The target is a bacterial threonine–tRNA ligase.

Target sequence: MAQFTVMIGLLRVRMLSMNDAHIYCTPEQFAAEFKAVNDMYLNYFKLFGLEKYVMRFSTHSPEGLGKKYVNEPALWRETEDLVRRTMQESGVNFIEVADEAAFYGPKIDVQVWSSIGREFTLATNQVDFAQPKRFDLTYVDKGGVNKTPLCIHRAPLSTHERFIGFLIEHYGGAFPIWLSPVQVKLLPVGASHIDYCQKLASELRDKMIRVEVDDANETIGNKIRKAEHEKVPYILVVGDKEMKSGDLAIRRRGSKDIETISQEKFVNALLQVIKDRTN

Starting binder: MAKTLNLEDVYPIRLNFSGGKYWIARIYKPDDDEPIKEVVIPNEEDLIKVLKKLLKKYGASVIIENVEDED

A model of the two together, with the target as the first chain:
Amino acid sequence: MAQFTVMIGLLRVRMLSMNDAHIYCTPEQFAAEFKAVNDMYLNYFKLFGLEKYVMRFSTHSPEGLGKKYVNEPALWRETEDLVRRTMQESGVNFIEVADEAAFYGPKIDVQVWSSIGREFTLATNQVDFAQPKRFDLTYVDKGGVNKTPLCIHRAPLSTHERFIGFLIEHYGGAFPIWLSPVQVKLLPVGASHIDYCQKLASELRDKMIRVEVDDANETIGNKIRKAEHEKVPYILVVGDKEMKSGDLAIRRRGSKDIETISQEKFVNALLQVIKDRTN
Amino acid sequence: MAKTLNLEDVYPIRLNFSGGKYWIARIYKPDDDEPIKEVVIPNEEDLIKVLKKLLKKYGASVIIENVEDED
Repeated sequence: MAQFTVMIGLLRVRMLSMNDAHIYCTPEQFAAEFKAVNDMYLNYFKLFGLEKYVMRFSTHSPEGLGKKYVNEPALWRETEDLVRRTMQESGVNFIEVADEAAFYGPKIDVQVWSSIGREFTLATNQVDFAQPKRFDLTYVDKGGVNKTPLCIHRAPLSTHERFIGFLIEHYGGAFPIWLSPVQVKLLPVGASHIDYCQKLASELRDKMIRVEVDDANETIGNKIRKAEHEKVPYILVVGDKEMKSGDLAIRRRGSKDIETISQEKFVNALLQVIKDRTN
Repeated sequence: MAKTLNLEDVYPIRLNFSGGKYWIARIYKPDDDEPIKEVVIPNEEDLIKVLKKLLKKYGASVIIENVEDED
């Protein structure tokens, strides 16, 4: 629960553009605006390391006009042609599916897959014919003529909570360092090292690093096994040698090797990984 | 004979804005990624009225975002 709450907070700060938005534009502006939304979603794929995706372009069917679809045959044709051309020119991986559009316009649904193959609908990029007409929205074109704008609706199809659940599955608990609720675990070898670890943890936290100290009365081997099971990115073991030198003995997630590094070099490297949103 | 469908039956996605605290409308010139105007809209009842004025005045791309509390 606390770990899940921290992740929600981190995601909200880092993904401000996931808010619902309505974009009103002229037909001449449409391709650029629609592409910008798709590019935003592609950047999310890179940020979260989502390798498998498809954009589903859902179009209408003529048989559904006036029933399943708003009866605007010229608008359907015009906007679907614009979207298709935009998708083709962008080179994104998409499939076209007939007779699956929204009532009010064609749409793109962004589908991604976790590392274990579970599908998730990330977001949508939709054309909306109905809202501008319903609310009598107009703009004045270059010729002085009142026109109805096109509307693009950019929306997530799931909550942040559901997306975090997908990410937990995707990473298998081994989160990217920038997204990890706990980035560093400090492990005192014995009771005499606990106060030093607490002081070090305070110093790291002042630099906005998420740190926990395992001060349990357990063997260092047990503390290491617990930290490895939690899949914490960095495990720092602190014994007499480390207290005397002031250097860190670090163990990276997935490595059996222990490196000795100065605190300054470690902090600078870690802060750079966080800033770059790398692993 | 043209049939008109009830628009209220077709906006389920717009109803999903109900969690936001305020809206921001941003206006852009064509081919410019910097907004020329930002307008904060503190309540939903003024949203369409403000949007109509902005579209009529500027004739440019208008993006309205529902802004949630960052707390």

Every structure and binding outcome described here is a computational prediction, not a measurement.

## Step 1: Ile13 and Leu55

Binder isoleucine 13, which has no stable contact, goes to leucine, and leucine 55, a helix residue against target Leu137, to tyrosine. Does that raise predicted binding?

It doesn't; it lowers it, and the starting design remains the baseline. The variant cannot be placed reliably, perhaps because tyrosine is too bulky beside Leu137.

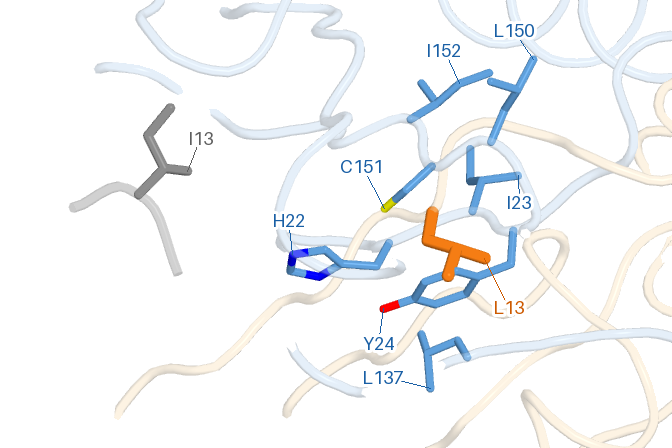
Isoleucine 13 (gray) to leucine (orange), overlaid on the earlier pose, with target His22, Tyr24 and Leu137 in blue. These views use one predicted model apiece and draw its polar contacts as dashes; the text counts only contacts that most of the models share.

## Step 2: Leu55 and Glu68

Binder Leu55 rests on target Leu137, while loop residue Glu68 pairs with target Arg12. How do leucine 55 to proline and glutamate 68 to glycine look?

Poor: predicted binding deteriorates, so both are dropped. No dependable pose emerges. Proline may disrupt the helix, and glycine cannot form a salt bridge.

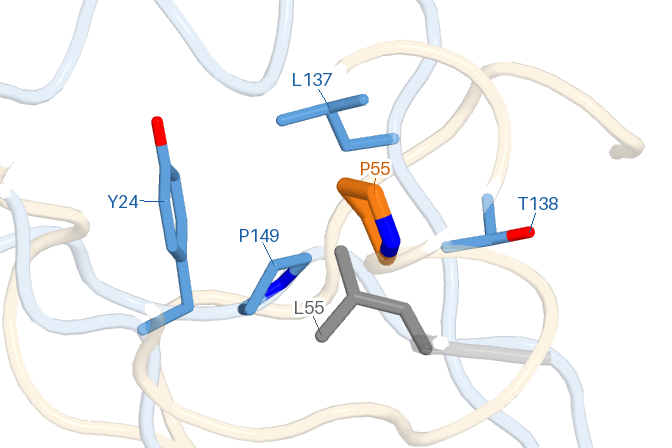
Leucine 55 to proline on the earlier pose, with target Tyr24, Leu137 and Pro149.

## Step 3: Tyr11 and Glu68

In the binder's loops, Tyr11 lies against target Gln131, and Glu68 still pairs with target Arg12. Do tyrosine 11 to valine and glutamate 68 to lysine improve modelled binding?

Yes, and this becomes the baseline. Val11 has no stable contact, while Lys68 forms a salt bridge with target Asp20. The binder shifts, bringing its Thr4 against target Asn71 and its Leu5 into backbone hydrogen bonds with target Gly66 and Asn71. Either the new charge pair or the repositioning could explain the gain.

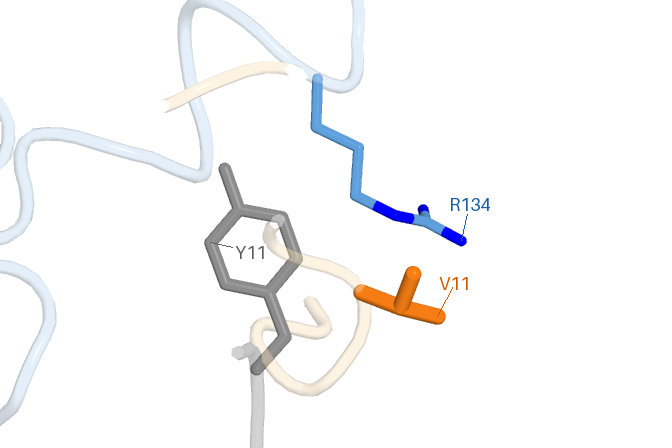
Tyrosine 11 to valine near target Arg134, with the old binder overlaid on the new pose.

## Step 4: Lys3, Lys56 and Ile63

The binder edits are lysine 3 to phenylalanine, lysine 56 to isoleucine and isoleucine 63 to phenylalanine. The originals respectively graze target Gly66, hydrogen-bond to target Thr138 and sit against target Ile23. Does predicted binding rise?

It falls, and the baseline stands. The placement is uncertain; a lost hydrogen bond or crowding near Ile23 could be responsible.

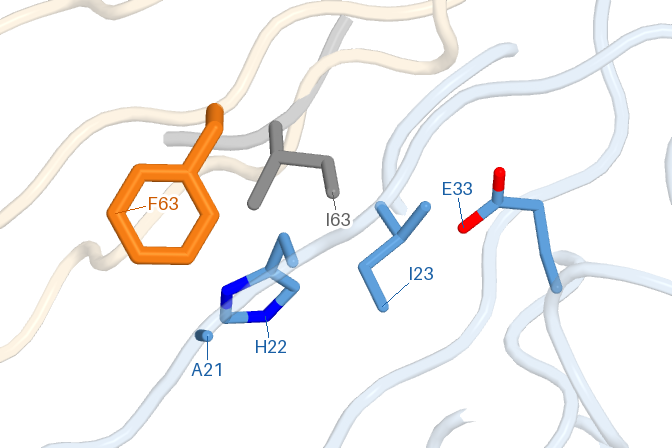
Isoleucine 63 to phenylalanine, with target Ala21, His22, Ile23 and Glu33.

## Step 5: Leu7 and Lys56

Binder loop residue Leu7 nestles among target Val70, Glu72, Phe129, Ala130 and Lys133, and binder Lys56 bonds to target Thr138. How do leucine 7 to valine and lysine 56 to arginine look?

Unremarkable: predicted binding is about the same, and neither is kept. Val7 has no lasting contact, and some nearby loop contacts disappear. Arg56 hydrogen-bonds to target Thr138 and Asn146, which may compensate.

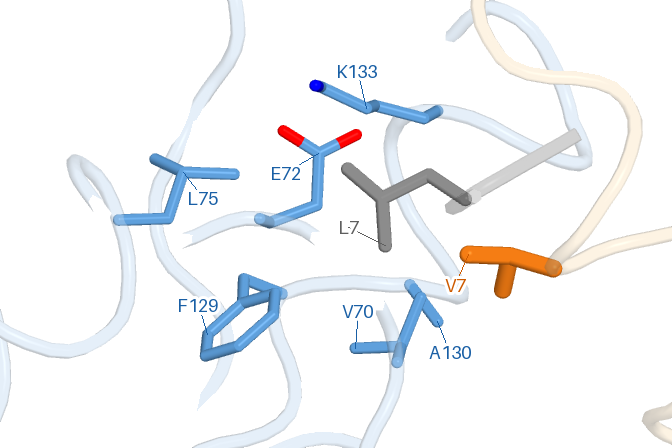
Leucine 7 to valine, with target Val70, Glu72, Phe129 and Lys133.

## Step 6: Leu7 and Leu55

Binder Leu7 occupies that same patch, while Leu55 now only brushes target Tyr24, Leu137 through Val140, and Pro149. Do leucine 7 to valine and leucine 55 to alanine improve computed binding?

No, they make it far worse and are discarded. The binder finds no convincing position. Since Val7 was tolerated alongside Arg56, suspicion falls on alanine, which may leave a hydrophobic gap.

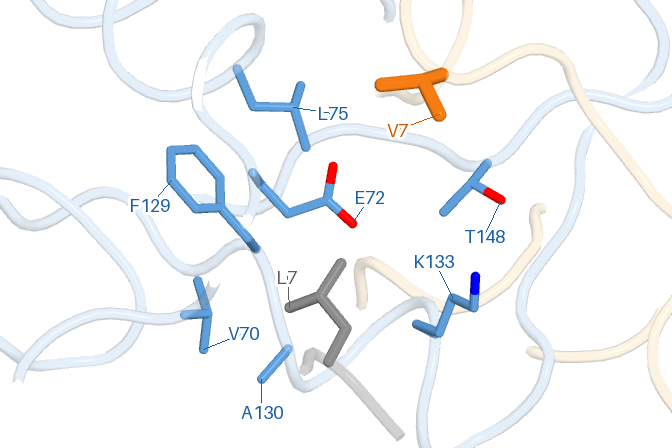
Leucine 7 to valine on the earlier pose, with target Val70, Phe129 and Lys133.

## Step 7: Leu15 and Ile27

Binder leucine 15, in a loop against target Gln131 and Phe135, goes to isoleucine. Isoleucine 27, a strand residue without a regular target partner, goes to valine. Does this raise predicted binding?

It doesn't; binding is essentially flat, and the baseline stays. Neither new residue holds a target contact, suggesting that Leu15's contacts here are dispensable.

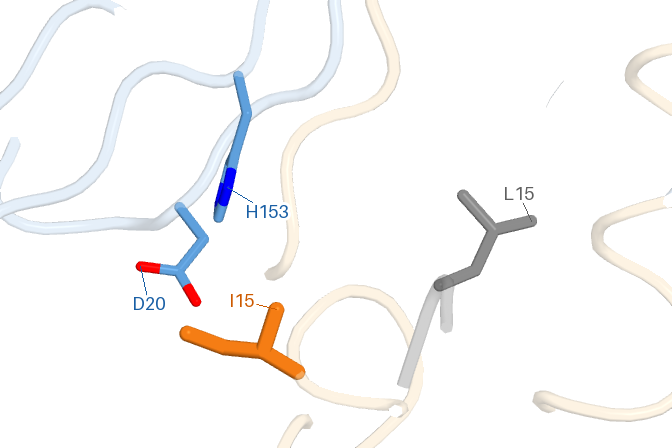
Leucine 15 to isoleucine, with target Asp20 and His153 and the old binder on the new pose.

## Step 8: Leu15 and Glu65

Binder Leu15 meets target Gln131 and Phe135, while binder strand residue Glu65 touches target Asn19 and pairs with target Arg154. How do leucine 15 to valine and glutamate 65 to aspartate look?

Poor: modelled binding weakens, and both are rejected. The pose is unresolved. Aspartate keeps the charge but may be too short to reach Arg154.

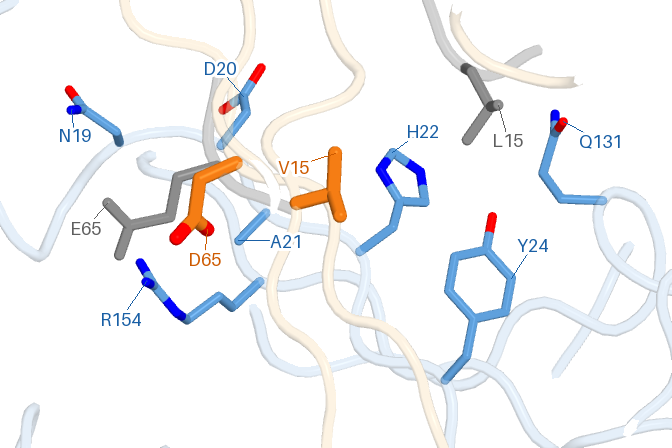
Glutamate 65 to aspartate and leucine 15 to valine, with target Asn19, Gln131 and Arg154.

## Step 9: Leu51 and Lys56

On the binder's helix, Leu51 presses against target Tyr24 and Leu137, and Lys56 bonds to target Thr138. Do leucine 51 to valine and lysine 56 to leucine improve predicted binding?

No, it worsens, leaving the baseline in place. No trustworthy arrangement appears. Valine may underfill the hydrophobic contact, and leucine's side chain cannot hydrogen-bond.

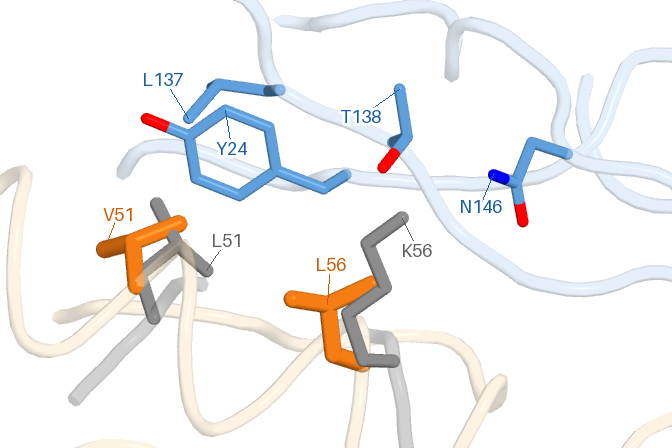
Leucine 51 to valine and lysine 56 to leucine, with target Tyr24, Leu137 and Thr138.

## Step 10: Leu55 and Asp69

Binder leucine 55, skimming the target around Leu137, goes to alanine. Aspartate 69, a loop residue salt-bridged to target Arg12, goes to glutamine. Does computed binding rise?

It drops sharply, with no reliable placement, and neither edit survives. Losing the charge pair may hurt, but both Ala55 variants fare very badly. Leu55's light contacts don't explain that; perhaps it also supports the binder's fold.

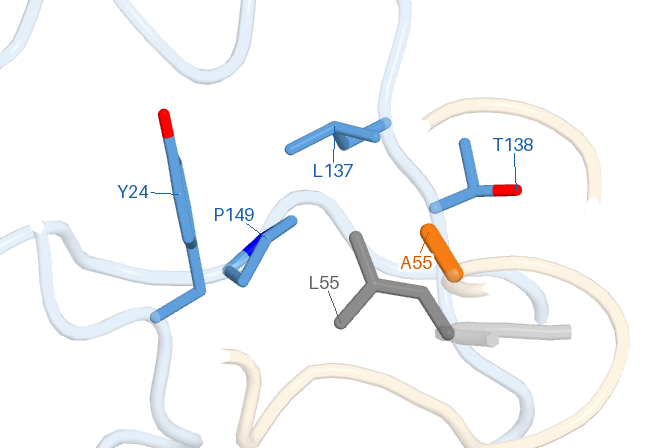
Leucine 55 to alanine, with target Tyr24, Leu137, Thr138 and Pro149.

## Step 11: Ala2, Val62 and Lys68

In the binder, Ala2 has no settled contact, Val62 bonds backbone to backbone with target Tyr24, and Lys68 pairs with target Asp20. How do alanine 2 to serine, valine 62 to isoleucine and lysine 68 to arginine look?

Promising: predicted binding improves, and all three enter the baseline. Their contacts are unchanged, but binder Ala60 and Ser61 now meet target Cys25, and Ala60's backbone bonds to target Gln29. The strand may be better seated, though no single edit can be credited.

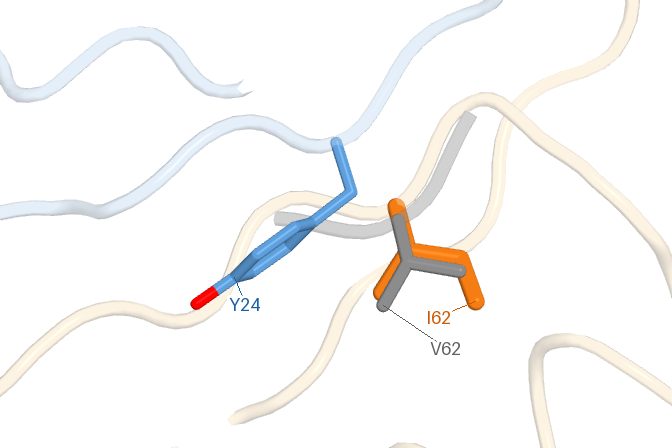
Valine 62 to isoleucine, with target Tyr24.

## Step 12: Ser2 and Leu47

Neither the binder's Ser2 nor its helix residue Leu47 consistently touches the target. Do serine 2 to aspartate and leucine 47 to phenylalanine improve modelled binding?

No, it gets worse, so the baseline holds. Asp2 stays free and Phe47 grazes target Tyr24. Binder Ser61 gains a backbone bond to Tyr24, while binder Ala60 loses its bond to target Gln29. The larger ring may nudge the strand.

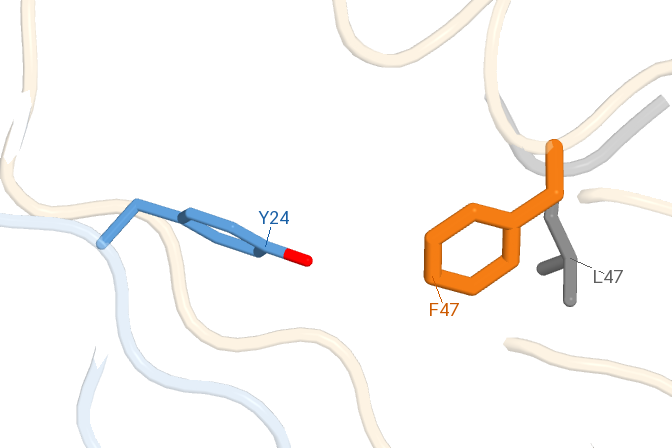
Leucine 47 to phenylalanine, with target Tyr24.

## Step 13: Lys56, Ala60 and Glu65

The binder edits are lysine 56 to glutamate, alanine 60 to lysine and glutamate 65 to histidine. Lys56 lightly touches target Thr138, Ala60 meets target Cys25 and Gln29, and Glu65 pairs with target Arg154. Does predicted binding rise?

It falls steeply, and all three are dropped. With no clear pose, the lost salt bridge, crowding at position 60 and charge reversal at 56 are all plausible causes.

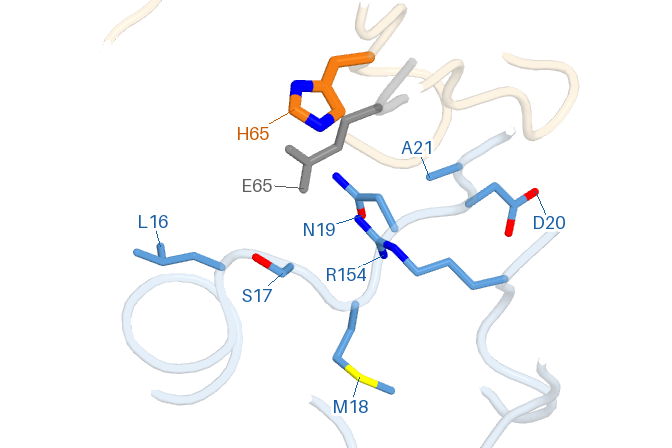
Glutamate 65 to histidine, with target Asn19, Asp20 and Arg154.

## Step 14: Leu15 and Lys52

Binder Leu15 touches target Gln131. Binder Lys52 lies along target Leu137 and hydrogen-bonds to the backbone of target Phe135. How do leucine 15 to serine and lysine 52 to glycine look?

Very poor: predicted binding deteriorates greatly, and neither is kept. The binder's position is indeterminate. Glycine removes the contacting side chain and may loosen the helix, while serine gives up hydrophobic bulk.

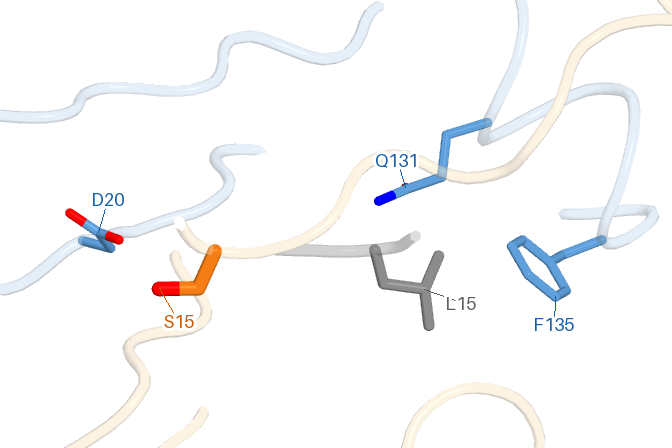
Leucine 15 to serine on the earlier pose, with target Asp20, Gln131 and Phe135.

## Step 15: Thr4 and Ile13

Binder loop residue Thr4 rests against target Gly66 and Asn71, and binder Ile13 now meets target Tyr104. Do threonine 4 to phenylalanine and isoleucine 13 to glycine improve computed binding?

Yes, and both join the baseline. Phe4 only brushes target Thr121, and Gly13 has no stable partner. The pose shifts: binder Phe17 gains contact with target Ala21, while binder Leu5 loses its bonds to target Gly66 and Asn71. These contacts don't readily explain the gain; a more flexible loop might let the binder settle better.

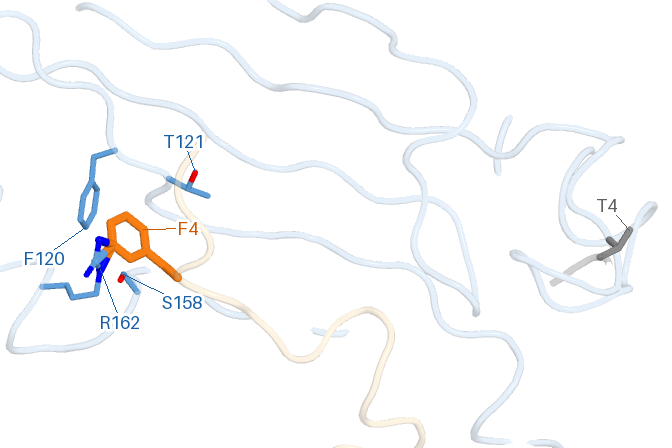
Threonine 4 to phenylalanine, with target Phe120, Thr121 and Arg162 and the old binder on the new pose.

## What the target wants

Step 15 gives the best design, with a confidently modelled interface and far better predicted binding than the start. It carries Ser2, Phe4, Val11, Gly13, Ile62 and Arg68.

Final binder: MSKFLNLEDVVPGRLNFSGGKYWIARIYKPDDDEPIKEVVIPNEEDLIKVLKKLLKKYGASIIIENVRDED

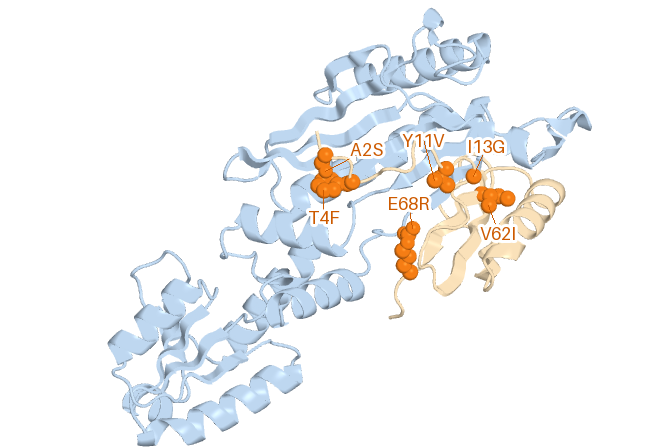
The final complex, with the target pale blue, the binder pale orange and side chains that differ from the start as orange spheres.

The predictions favor a binder strand whose positions 62, 64 and 66 pair their backbones with target Tyr24, His22 and Asp20. Hydrophobic side chains surround this pairing: binder Ile63 on target Ile23, binder Ile64 on target Tyr24, and binder Phe17 on target Ala21 and His22.

On the binder's helix, they favor Ile48, Leu51 and Leu55 around the target's Phe135, Leu137 and Tyr24 patch, with long, positive hydrogen-bond donors at binder positions 52 and 56. Binder Glu65, Arg68 and Asp69 complement the charges of target Arg154, Asp20 and Arg12, respectively. Contacts from the binder's N-terminal loop appear more negotiable.

Because edits always come in groups, the warnings are inferences. The predictions disfavor replacing binder Leu55, shrinking Leu51, removing the donors at 52 and 56, adding bulk at 47, 60 or 63, and shortening or neutralizing the acids that face the target's arginines.